# Editing an antibody against an SOS-response repressor

The target is an SOS-response transcriptional repressor, or possibly one domain of it.

Target sequence: MPYLNLKGEMAKRNVHIEDISKLLDLHRNSVANKINGKSSFSISEAFKIRNAFFAGEDIEYLFKKE

Starting antibody Fv: VH: QVQLQQSGPGLVKPSQTLSLTCAISGDSVSAIGRVWNWIRQSPSRGLEWLGRILYFTHFFNDYALSVKSRITINPDTSKNQFSLQLNSVTPEDTAVYYCARSLNAEILVFAIWGQGTLVTVSS VL: DIQMTQSPSSLSASVGDRVTITCRASQTIYDELAWYQQKPGKAPKLLIYAASTLQSGVPSRFSGSGSGTDFTLTISSLQPEDFATYYCQQYNGWPTFGQGTKVEIK

Co-folded model of the target and the binder:
Amino acid sequence: MPYLNLKGEMAKRNVHIEDISKLLDLHRNSVANKINGKSSFSISEAFKIRNAFFAGEDIEYLFKKE
Amino acid sequence: QVQLQQSGPGLVKPSQTLSLTCAISGDSVSAIGRVWNWIRQSPSRGLEWLGRILYFTHFFNDYALSVKSRITINPDTSKNQFSLQLNSVTPEDTAVYYCARSLNAEILVFAIWGQGTLVTVSS
Amino acid sequence: DIQMTQSPSSLSASVGDRVTITCRASQTIYDELAWYQQKPGKAPKLLIYAASTLQSGVPSRFSGSGSGTDFTLTISSLQPEDFATYYCQQYNGWPTFGQGTKVEIK
């Protein structure tokens, strides 16, 4: 169950997996797994991503699972 | 020990470009996760956030809607500075301008401030 | 933009008084609120973020509370150095500030 809205907004704003990896202090593979729905972002992680890169977007929209 | 030192002219004529520079000591403009902001304060409008740059793999820019069409904020990594350019100014742009560093990338509050620069827009 | 409305716009108080300033957001900002103190001729100074988290070096007489849309800054026992203007600021969206509350000596 990928975070499709998150992936779309990342593409629009040129936010890379590496940017989120540096923000959250996680390995690239861990971030990729979360984005693709193999694991979940915590509420804290979701707010960090939204506030850092997507402050204009609603957090429920951004982290809606497929 | 992080200090922000502002420079730039205090008088600008209407329709011209307001240009200010913020020099950073004790930190790097390209340090990972750093957020560098411009904020202004006037009696009529109070405190207004104007925009920021954020560095991770590259610089991201974000600007307040009210000035988005006229504003540019640029890093200068070789001089360890960042700048504000505001085009087509009017007397309503008269304010004290501040540069500031945010607390971190996800908490957009302003912990370190420059000394402030009064910019008057007058003919 | 999220509008921030402070109340009162000014107040007079004596040293030792308990002072309360309120801030209301036009929509929920959860706990994403900061408070600043500003003295004439100086940049604002961060006091509180995340509604209630004291910034390092800020005296414990300052406290913040609230969530959602309604927030309060409290000074438990006003000191002479606390006469200043206080601002709230939200960071749920792009930053916006309240209009300020001037605290004056009575």

The site spans two largely helical stretches, R13 to L23 and F47 to G56. Nothing here is measured: every structure and outcome comes from a computer model.

Numbering runs sequentially along each chain, without an antibody scheme. Antibody residues are marked heavy-chain or light-chain, and unmarked residues are the target's. Each round edits the reference, the best design so far.

## Round 1: heavy-chain T57N

Heavy-chain T57, in CDR-H2, packs against E18 and D19 and hydrogen-bonds to D19 through side chain and backbone. Can asparagine stand in?

Prediction: The edit is expected to hurt. The D19 bonds survive, but E18 packing disappears, as does heavy-chain H58's bond to N14. Threonine's shape probably matters alongside its polarity.

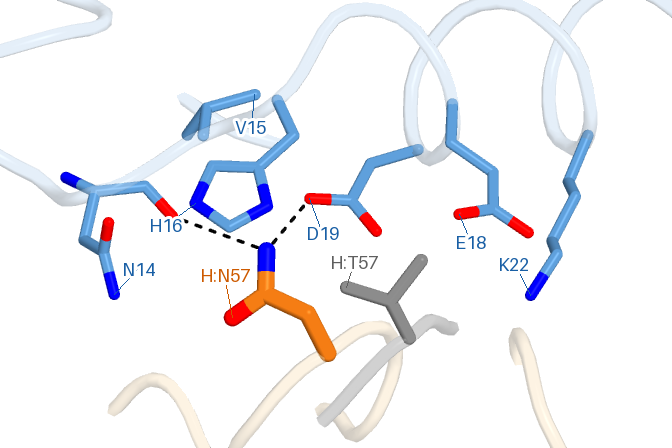
Heavy-chain T57N near E18 and D19, with the old side chain gray, the new orange and target residues blue. Throughout, dashed lines are the polar contacts of just the one model drawn; the text goes by what most predictions agree on, which may be fewer bonds.

## Round 2: heavy-chain L54M and T57P, light-chain G93I

Heavy-chain L54 rests on F53, heavy-chain T57 holds D19, and light-chain G93 grazes R50 and A55. What happens when all three change?

Prediction: Binding is predicted to weaken sharply. Methionine keeps F53 and isoleucine reaches G56, but proline cannot donate hydrogen bonds to D19, making it the likeliest culprit.

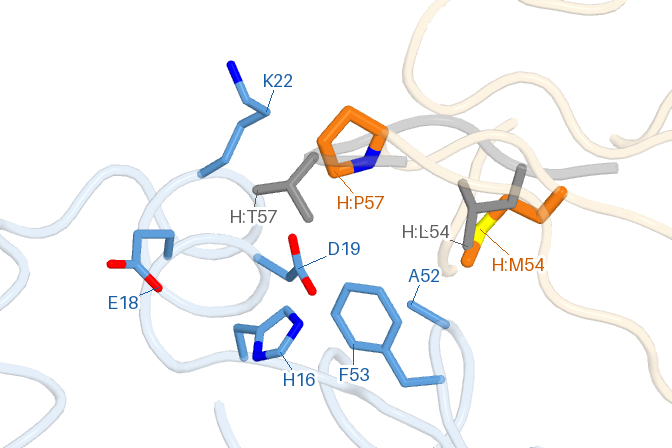
Heavy-chain T57P and L54M near D19 and F53.

## Round 3: light-chain Y91W

Light-chain Y91, in CDR-L3, has no stable target contact. Does a larger ring matter?

Prediction: Expected binding is about unchanged, so the reference stays. Tryptophan only brushes N51, apparently too lightly to count.

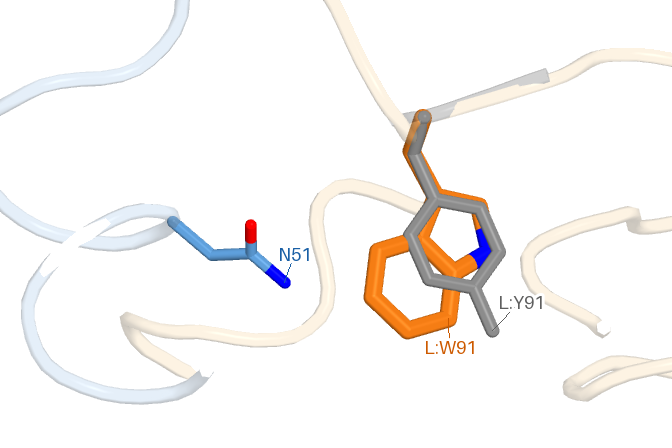
Light-chain Y91W beside N51.

## Round 4: heavy-chain T57D

How does aspartate fare in place of heavy-chain T57, against E18 and D19?

Prediction: It is expected to hurt badly. Aspartate gains a hydrogen bond to H16, but loses the packing and puts negative charge beside D19, which probably repels it.

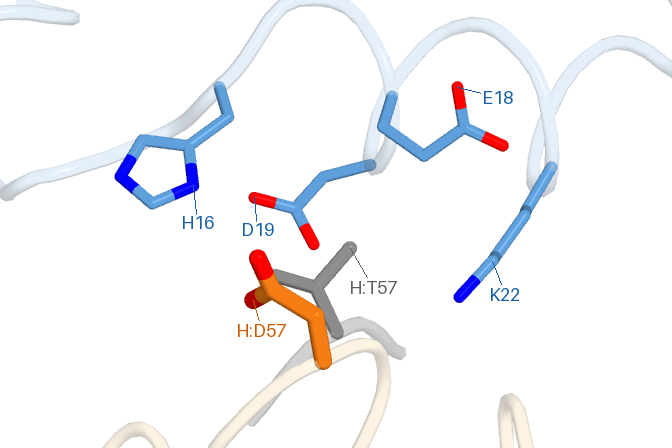
Heavy-chain T57D among H16, E18 and D19.

## Round 5: heavy-chain N104E and L108I, light-chain E32M

Heavy-chain N104 and L108, in CDR-H3, lack steady contacts, while light-chain E32 hydrogen-bonds to N51. What does replacing them do?

Prediction: The combination is predicted to strengthen binding and becomes the reference. Isoleucine packs against N51, methionine meets F47, and light-chain N92 gains a side-chain bond to R50. The glutamate makes no steady contact. Added packing may explain the gain, though no edit is isolated.

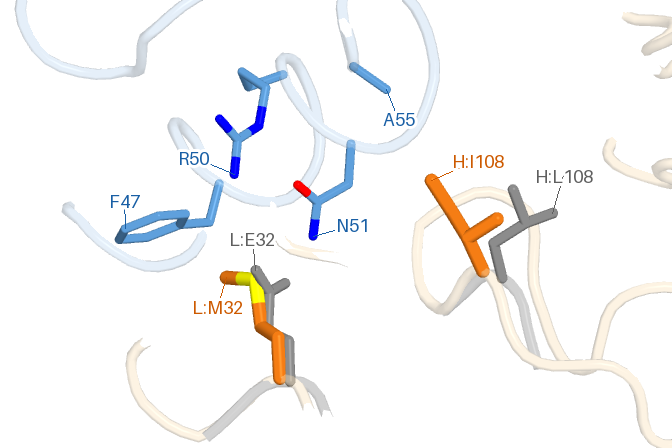
Light-chain E32M and heavy-chain L108I near F47 and N51.

## Round 6: heavy-chain L54N and E106D, light-chain N92L

Heavy-chain L54 touches F53, heavy-chain E106 lies against K48 with its backbone bonded to N51, and light-chain N92 bonds to R50. How does this trio fare?

Prediction: Modelled binding weakens. Aspartate preserves its contacts, asparagine trades F53 for a bond to A52's backbone, and leucine bonds to R50 only through its backbone. Either of the last two could be responsible.

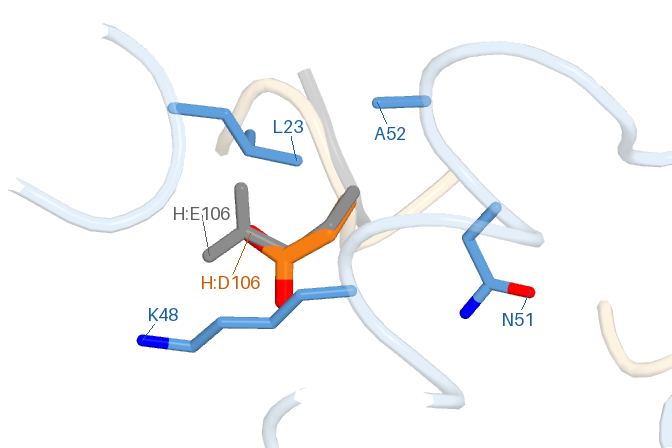
Heavy-chain E106D near K48 and N51.

## Round 7: light-chain N92E

Light-chain N92 hydrogen-bonds to the positively charged R50. What about an acidic partner?

Prediction: The swap is expected to hurt considerably. Glutamate forms a salt bridge and a backbone bond with R50, so the contacts do not explain the loss.

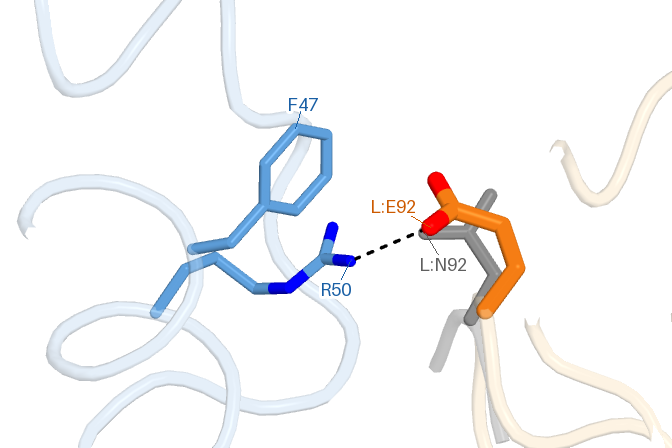
Light-chain N92E beside F47 and R50.

## Round 8: heavy-chain L54G, F56N and T57I

Heavy-chain F56 nestles among D19, K22, L23 and F53, flanked by heavy-chain L54 on F53 and heavy-chain T57 on E18 and D19. Can this loop be reshaped?

Prediction: A large loss of binding is predicted. Glycine loses contact, asparagine and isoleucine pack only against D19, and heavy-chain F60 leaves V15, D19 and F53. The hydrophobic cluster seems to unravel.

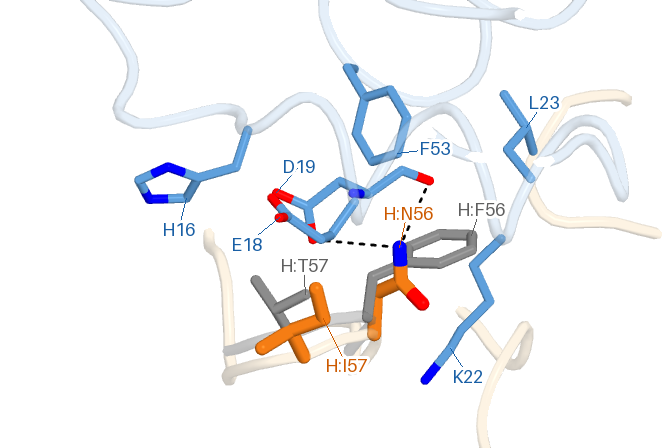
Heavy-chain T57I and F56N near D19, L23 and F53.

## Round 9: heavy-chain E106D

Heavy-chain E106 contacts K48 and N51. What does shortening it do on its own?

Prediction: This edit is expected to help, and it joins the reference. The contacts are unchanged and offer no explanation. The result does point to the other two edits as the trouble in round 6.

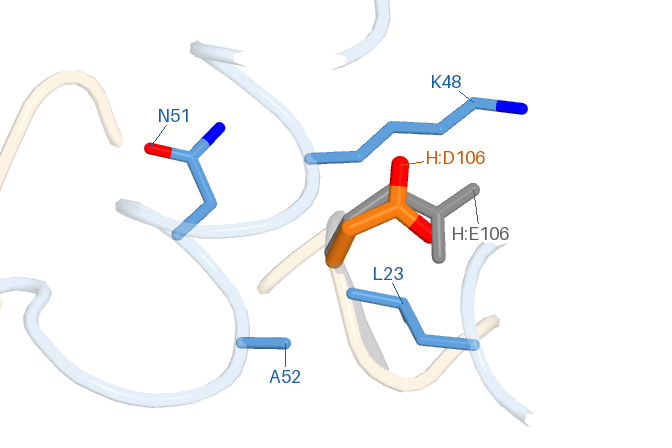
Heavy-chain E106D with K48, N51 and A52.

## Round 10: heavy-chain F60M, N61V and D106E

Heavy-chain F60 covers R13, V15, D19 and F53, heavy-chain N61's backbone bonds to R13, and heavy-chain D106 contacts K48 and N51. Do these replacements shift the balance?

Prediction: Computed binding holds about level, and the reference stands. Methionine retains D19 and F53, while valine and glutamate keep the backbone bonds. Heavy-chain L54 loses F53 but heavy-chain T57 gains K22, so effects may cancel.

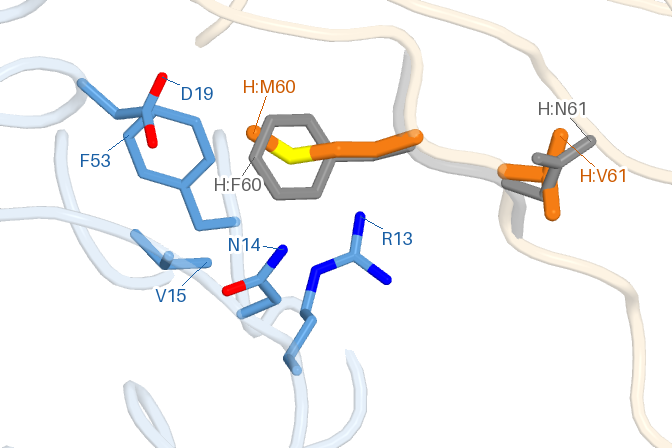
Heavy-chain F60M and N61V near R13, V15 and F53.

## Round 11: heavy-chain I108N, light-chain N92W and G93Y

Heavy-chain I108 skims N51 and A55, light-chain N92 bonds to R50, and light-chain G93 grazes R50 and A55. What follows from one polar and two aromatic replacements?

Prediction: Binding is expected to weaken greatly. Both rings pack against R50, with tryptophan also reaching F47 and tyrosine bonding to the target's D58. However, the new asparagine loses contact and heavy-chain D106 loses its N51 bond. The added bulk may displace CDR-H3.

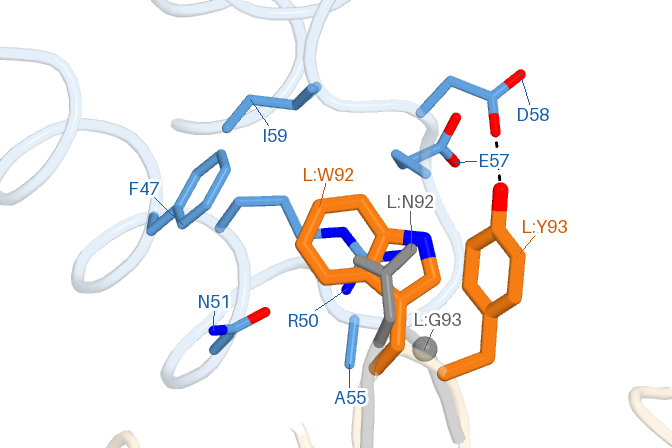
Light-chain N92W and G93Y near F47, R50 and target D58.

## Round 12: heavy-chain F56Y and D106T, light-chain N92S

Heavy-chain F56 sits among D19, K22, L23 and F53, heavy-chain D106 contacts K48 and N51, and light-chain N92 bonds to R50. How do three hydroxyl-bearing residues compare?

Prediction: Together they are expected to hurt substantially. Tyrosine and threonine preserve their contacts, but serine bonds to R50 only through its backbone, and heavy-chain I32 loses K22. No single cause stands out.

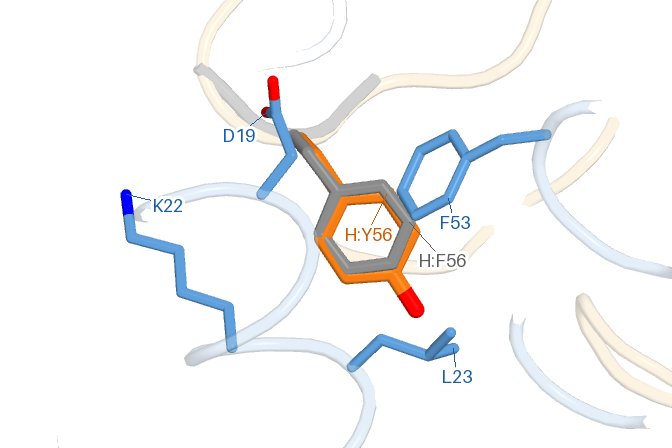
Heavy-chain F56Y among D19, K22, L23 and F53.

## Round 13: heavy-chain R52T, L54R and F56W

Heavy-chain R52 bonds to A52's backbone while sitting near the similarly charged R13. Heavy-chain L54 and F56 share F53. What happens when the arginine moves and the ring grows?

Prediction: The model predicts much weaker binding. Threonine loses contact, and the new arginine takes over the A52 bond without packing on F53. Tryptophan keeps its partners, but neighboring contacts with N14, E18 and K22 vanish, suggesting a shifted loop.

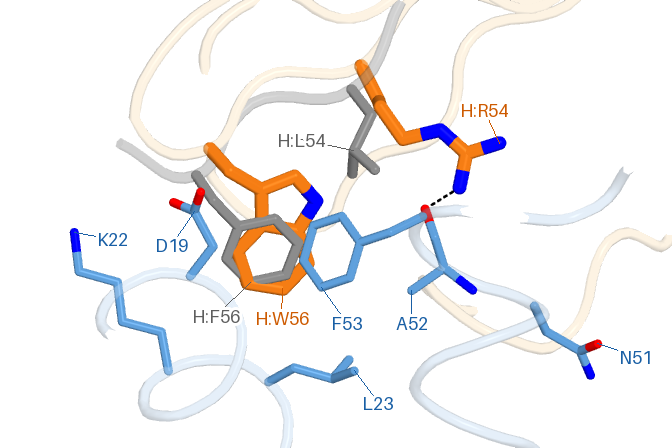
Heavy-chain F56W and L54R near L23, A52 and F53.

## Round 14: heavy-chain F56E

Heavy-chain F56 packs against D19, K22, L23 and F53. Can glutamate take its place?

Prediction: The edit is expected to hurt severely, and the model cannot place the antibody with confidence. A negative charge beside D19 and the greasy L23 and F53 is plausibly a poor match.

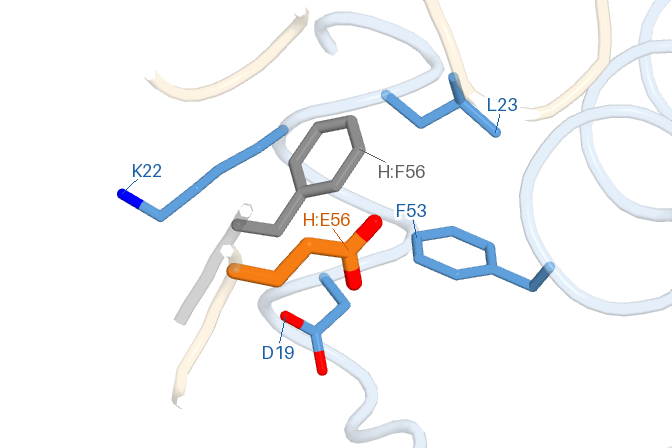
Heavy-chain F56E laid onto the earlier design's pose, near D19, K22, L23 and F53.

## Round 15: heavy-chain H58D, light-chain Y30N and G93E

Heavy-chain H58 packs against N14 and bonds to its backbone, light-chain Y30 leans on F47, and light-chain G93 brushes R50 and A55. How do these polar substitutions fare?

Prediction: Predicted binding falls steeply. Aspartate lets go of N14, asparagine scarcely reaches F47, and glutamate merely grazes A55. Heavy-chain L54 also loses F53, so the cost is probably shared.

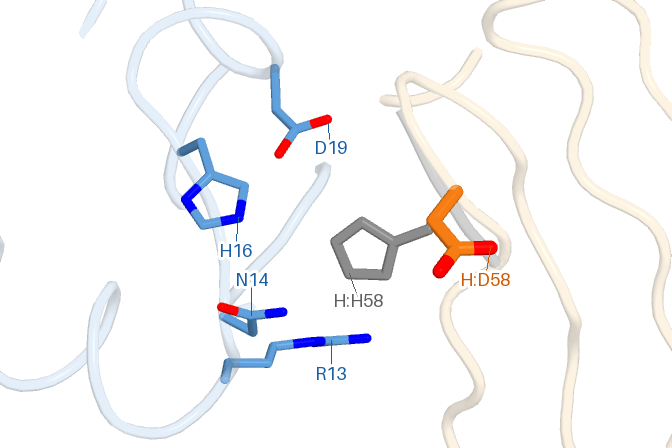
Heavy-chain H58D near N14 and D19.

## Round 16: heavy-chain T57E, N61D and D106T

Heavy-chain T57 engages E18 and D19, while heavy-chain N61 and D106 make backbone bonds to R13 and N51, respectively. What does rearranging the acidic groups do?

Prediction: It is predicted to weaken binding markedly. The backbone bonds persist and the new threonine reaches L23, but glutamate brings negative charge beside D19. Repulsion is a likely contributor, as in round 4.

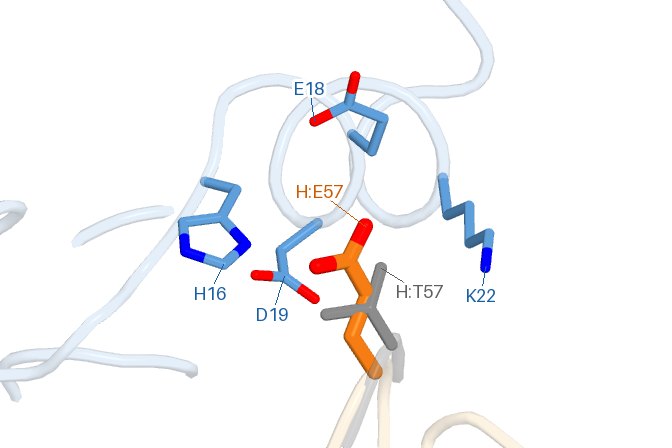
Heavy-chain T57E beside E18 and D19.

## Round 17: heavy-chain L54F and D106H, light-chain Y91W

Heavy-chain L54 rests on F53, heavy-chain D106 contacts K48 and N51, and light-chain Y91 now brushes N51. What do these ring-bearing replacements bring?

Prediction: The set is expected to help and becomes the reference. All three keep the same partners. Phenylalanine may pack more fully against F53, but credit cannot be assigned, and the tryptophan alone made little difference earlier.

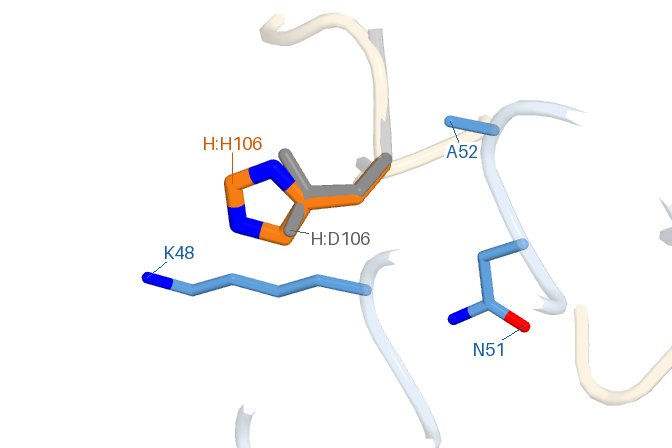
Heavy-chain D106H near K48 and N51.

## The resulting design

The best design carries heavy-chain L54F, N104E, E106H and L108I, plus light-chain E32M and Y91W. It is predicted to bind far more strongly than the start, with a confidently modelled interface.

Final sequence: VH: QVQLQQSGPGLVKPSQTLSLTCAISGDSVSAIGRVWNWIRQSPSRGLEWLGRIFYFTHFFNDYALSVKSRITINPDTSKNQFSLQLNSVTPEDTAVYYCARSLEAHIIVFAIWGQGTLVTVSS VL: DIQMTQSPSSLSASVGDRVTITCRASQTIYDMLAWYQQKPGKAPKLLIYAASTLQSGVPSRFSGSGSGTDFTLTISSLQPEDFATYYCQQWNGWPTFGQGTKVEIK

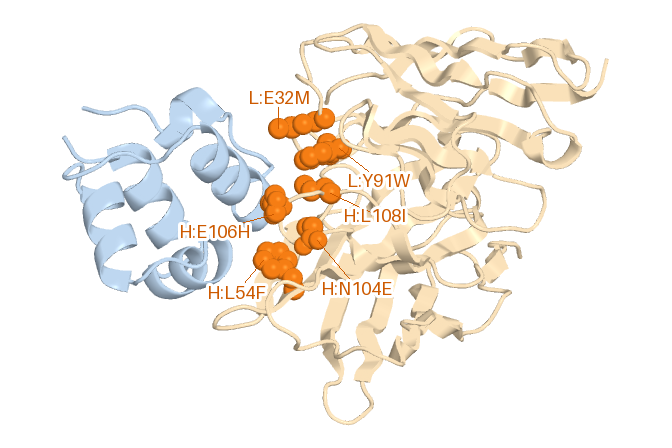
The final complex, with the target pale blue, the antibody pale orange and side chains that differ from the start as orange spheres.

## What this target wants

The predictions favor a hydrophobic CDR-H2 surface around F53: phenylalanine at heavy-chain 56, with nonpolar side chains at heavy-chain 54 and 60. Beside it, they favor threonine at heavy-chain 57 for D19 and retaining heavy-chain H58 against N14. Heavy-chain R52 and D62 remain throughout the improving designs, bonding to A52's backbone and R13, respectively.

Across the site, the favored design covers F47 with light-chain Y30 and M32, rests light-chain W94 on A55, and offers R50 a neutral hydrogen-bonding partner in light-chain N92. Heavy-chain 106 packs against K48 and bonds to N51 through its backbone, accepting aspartate or, in combination, histidine.

The predictions argue against acidic residues at heavy-chain 56 or 57, glutamate at light-chain 92, and stripping the packing from F53. Even a new salt bridge can come with weaker predicted binding.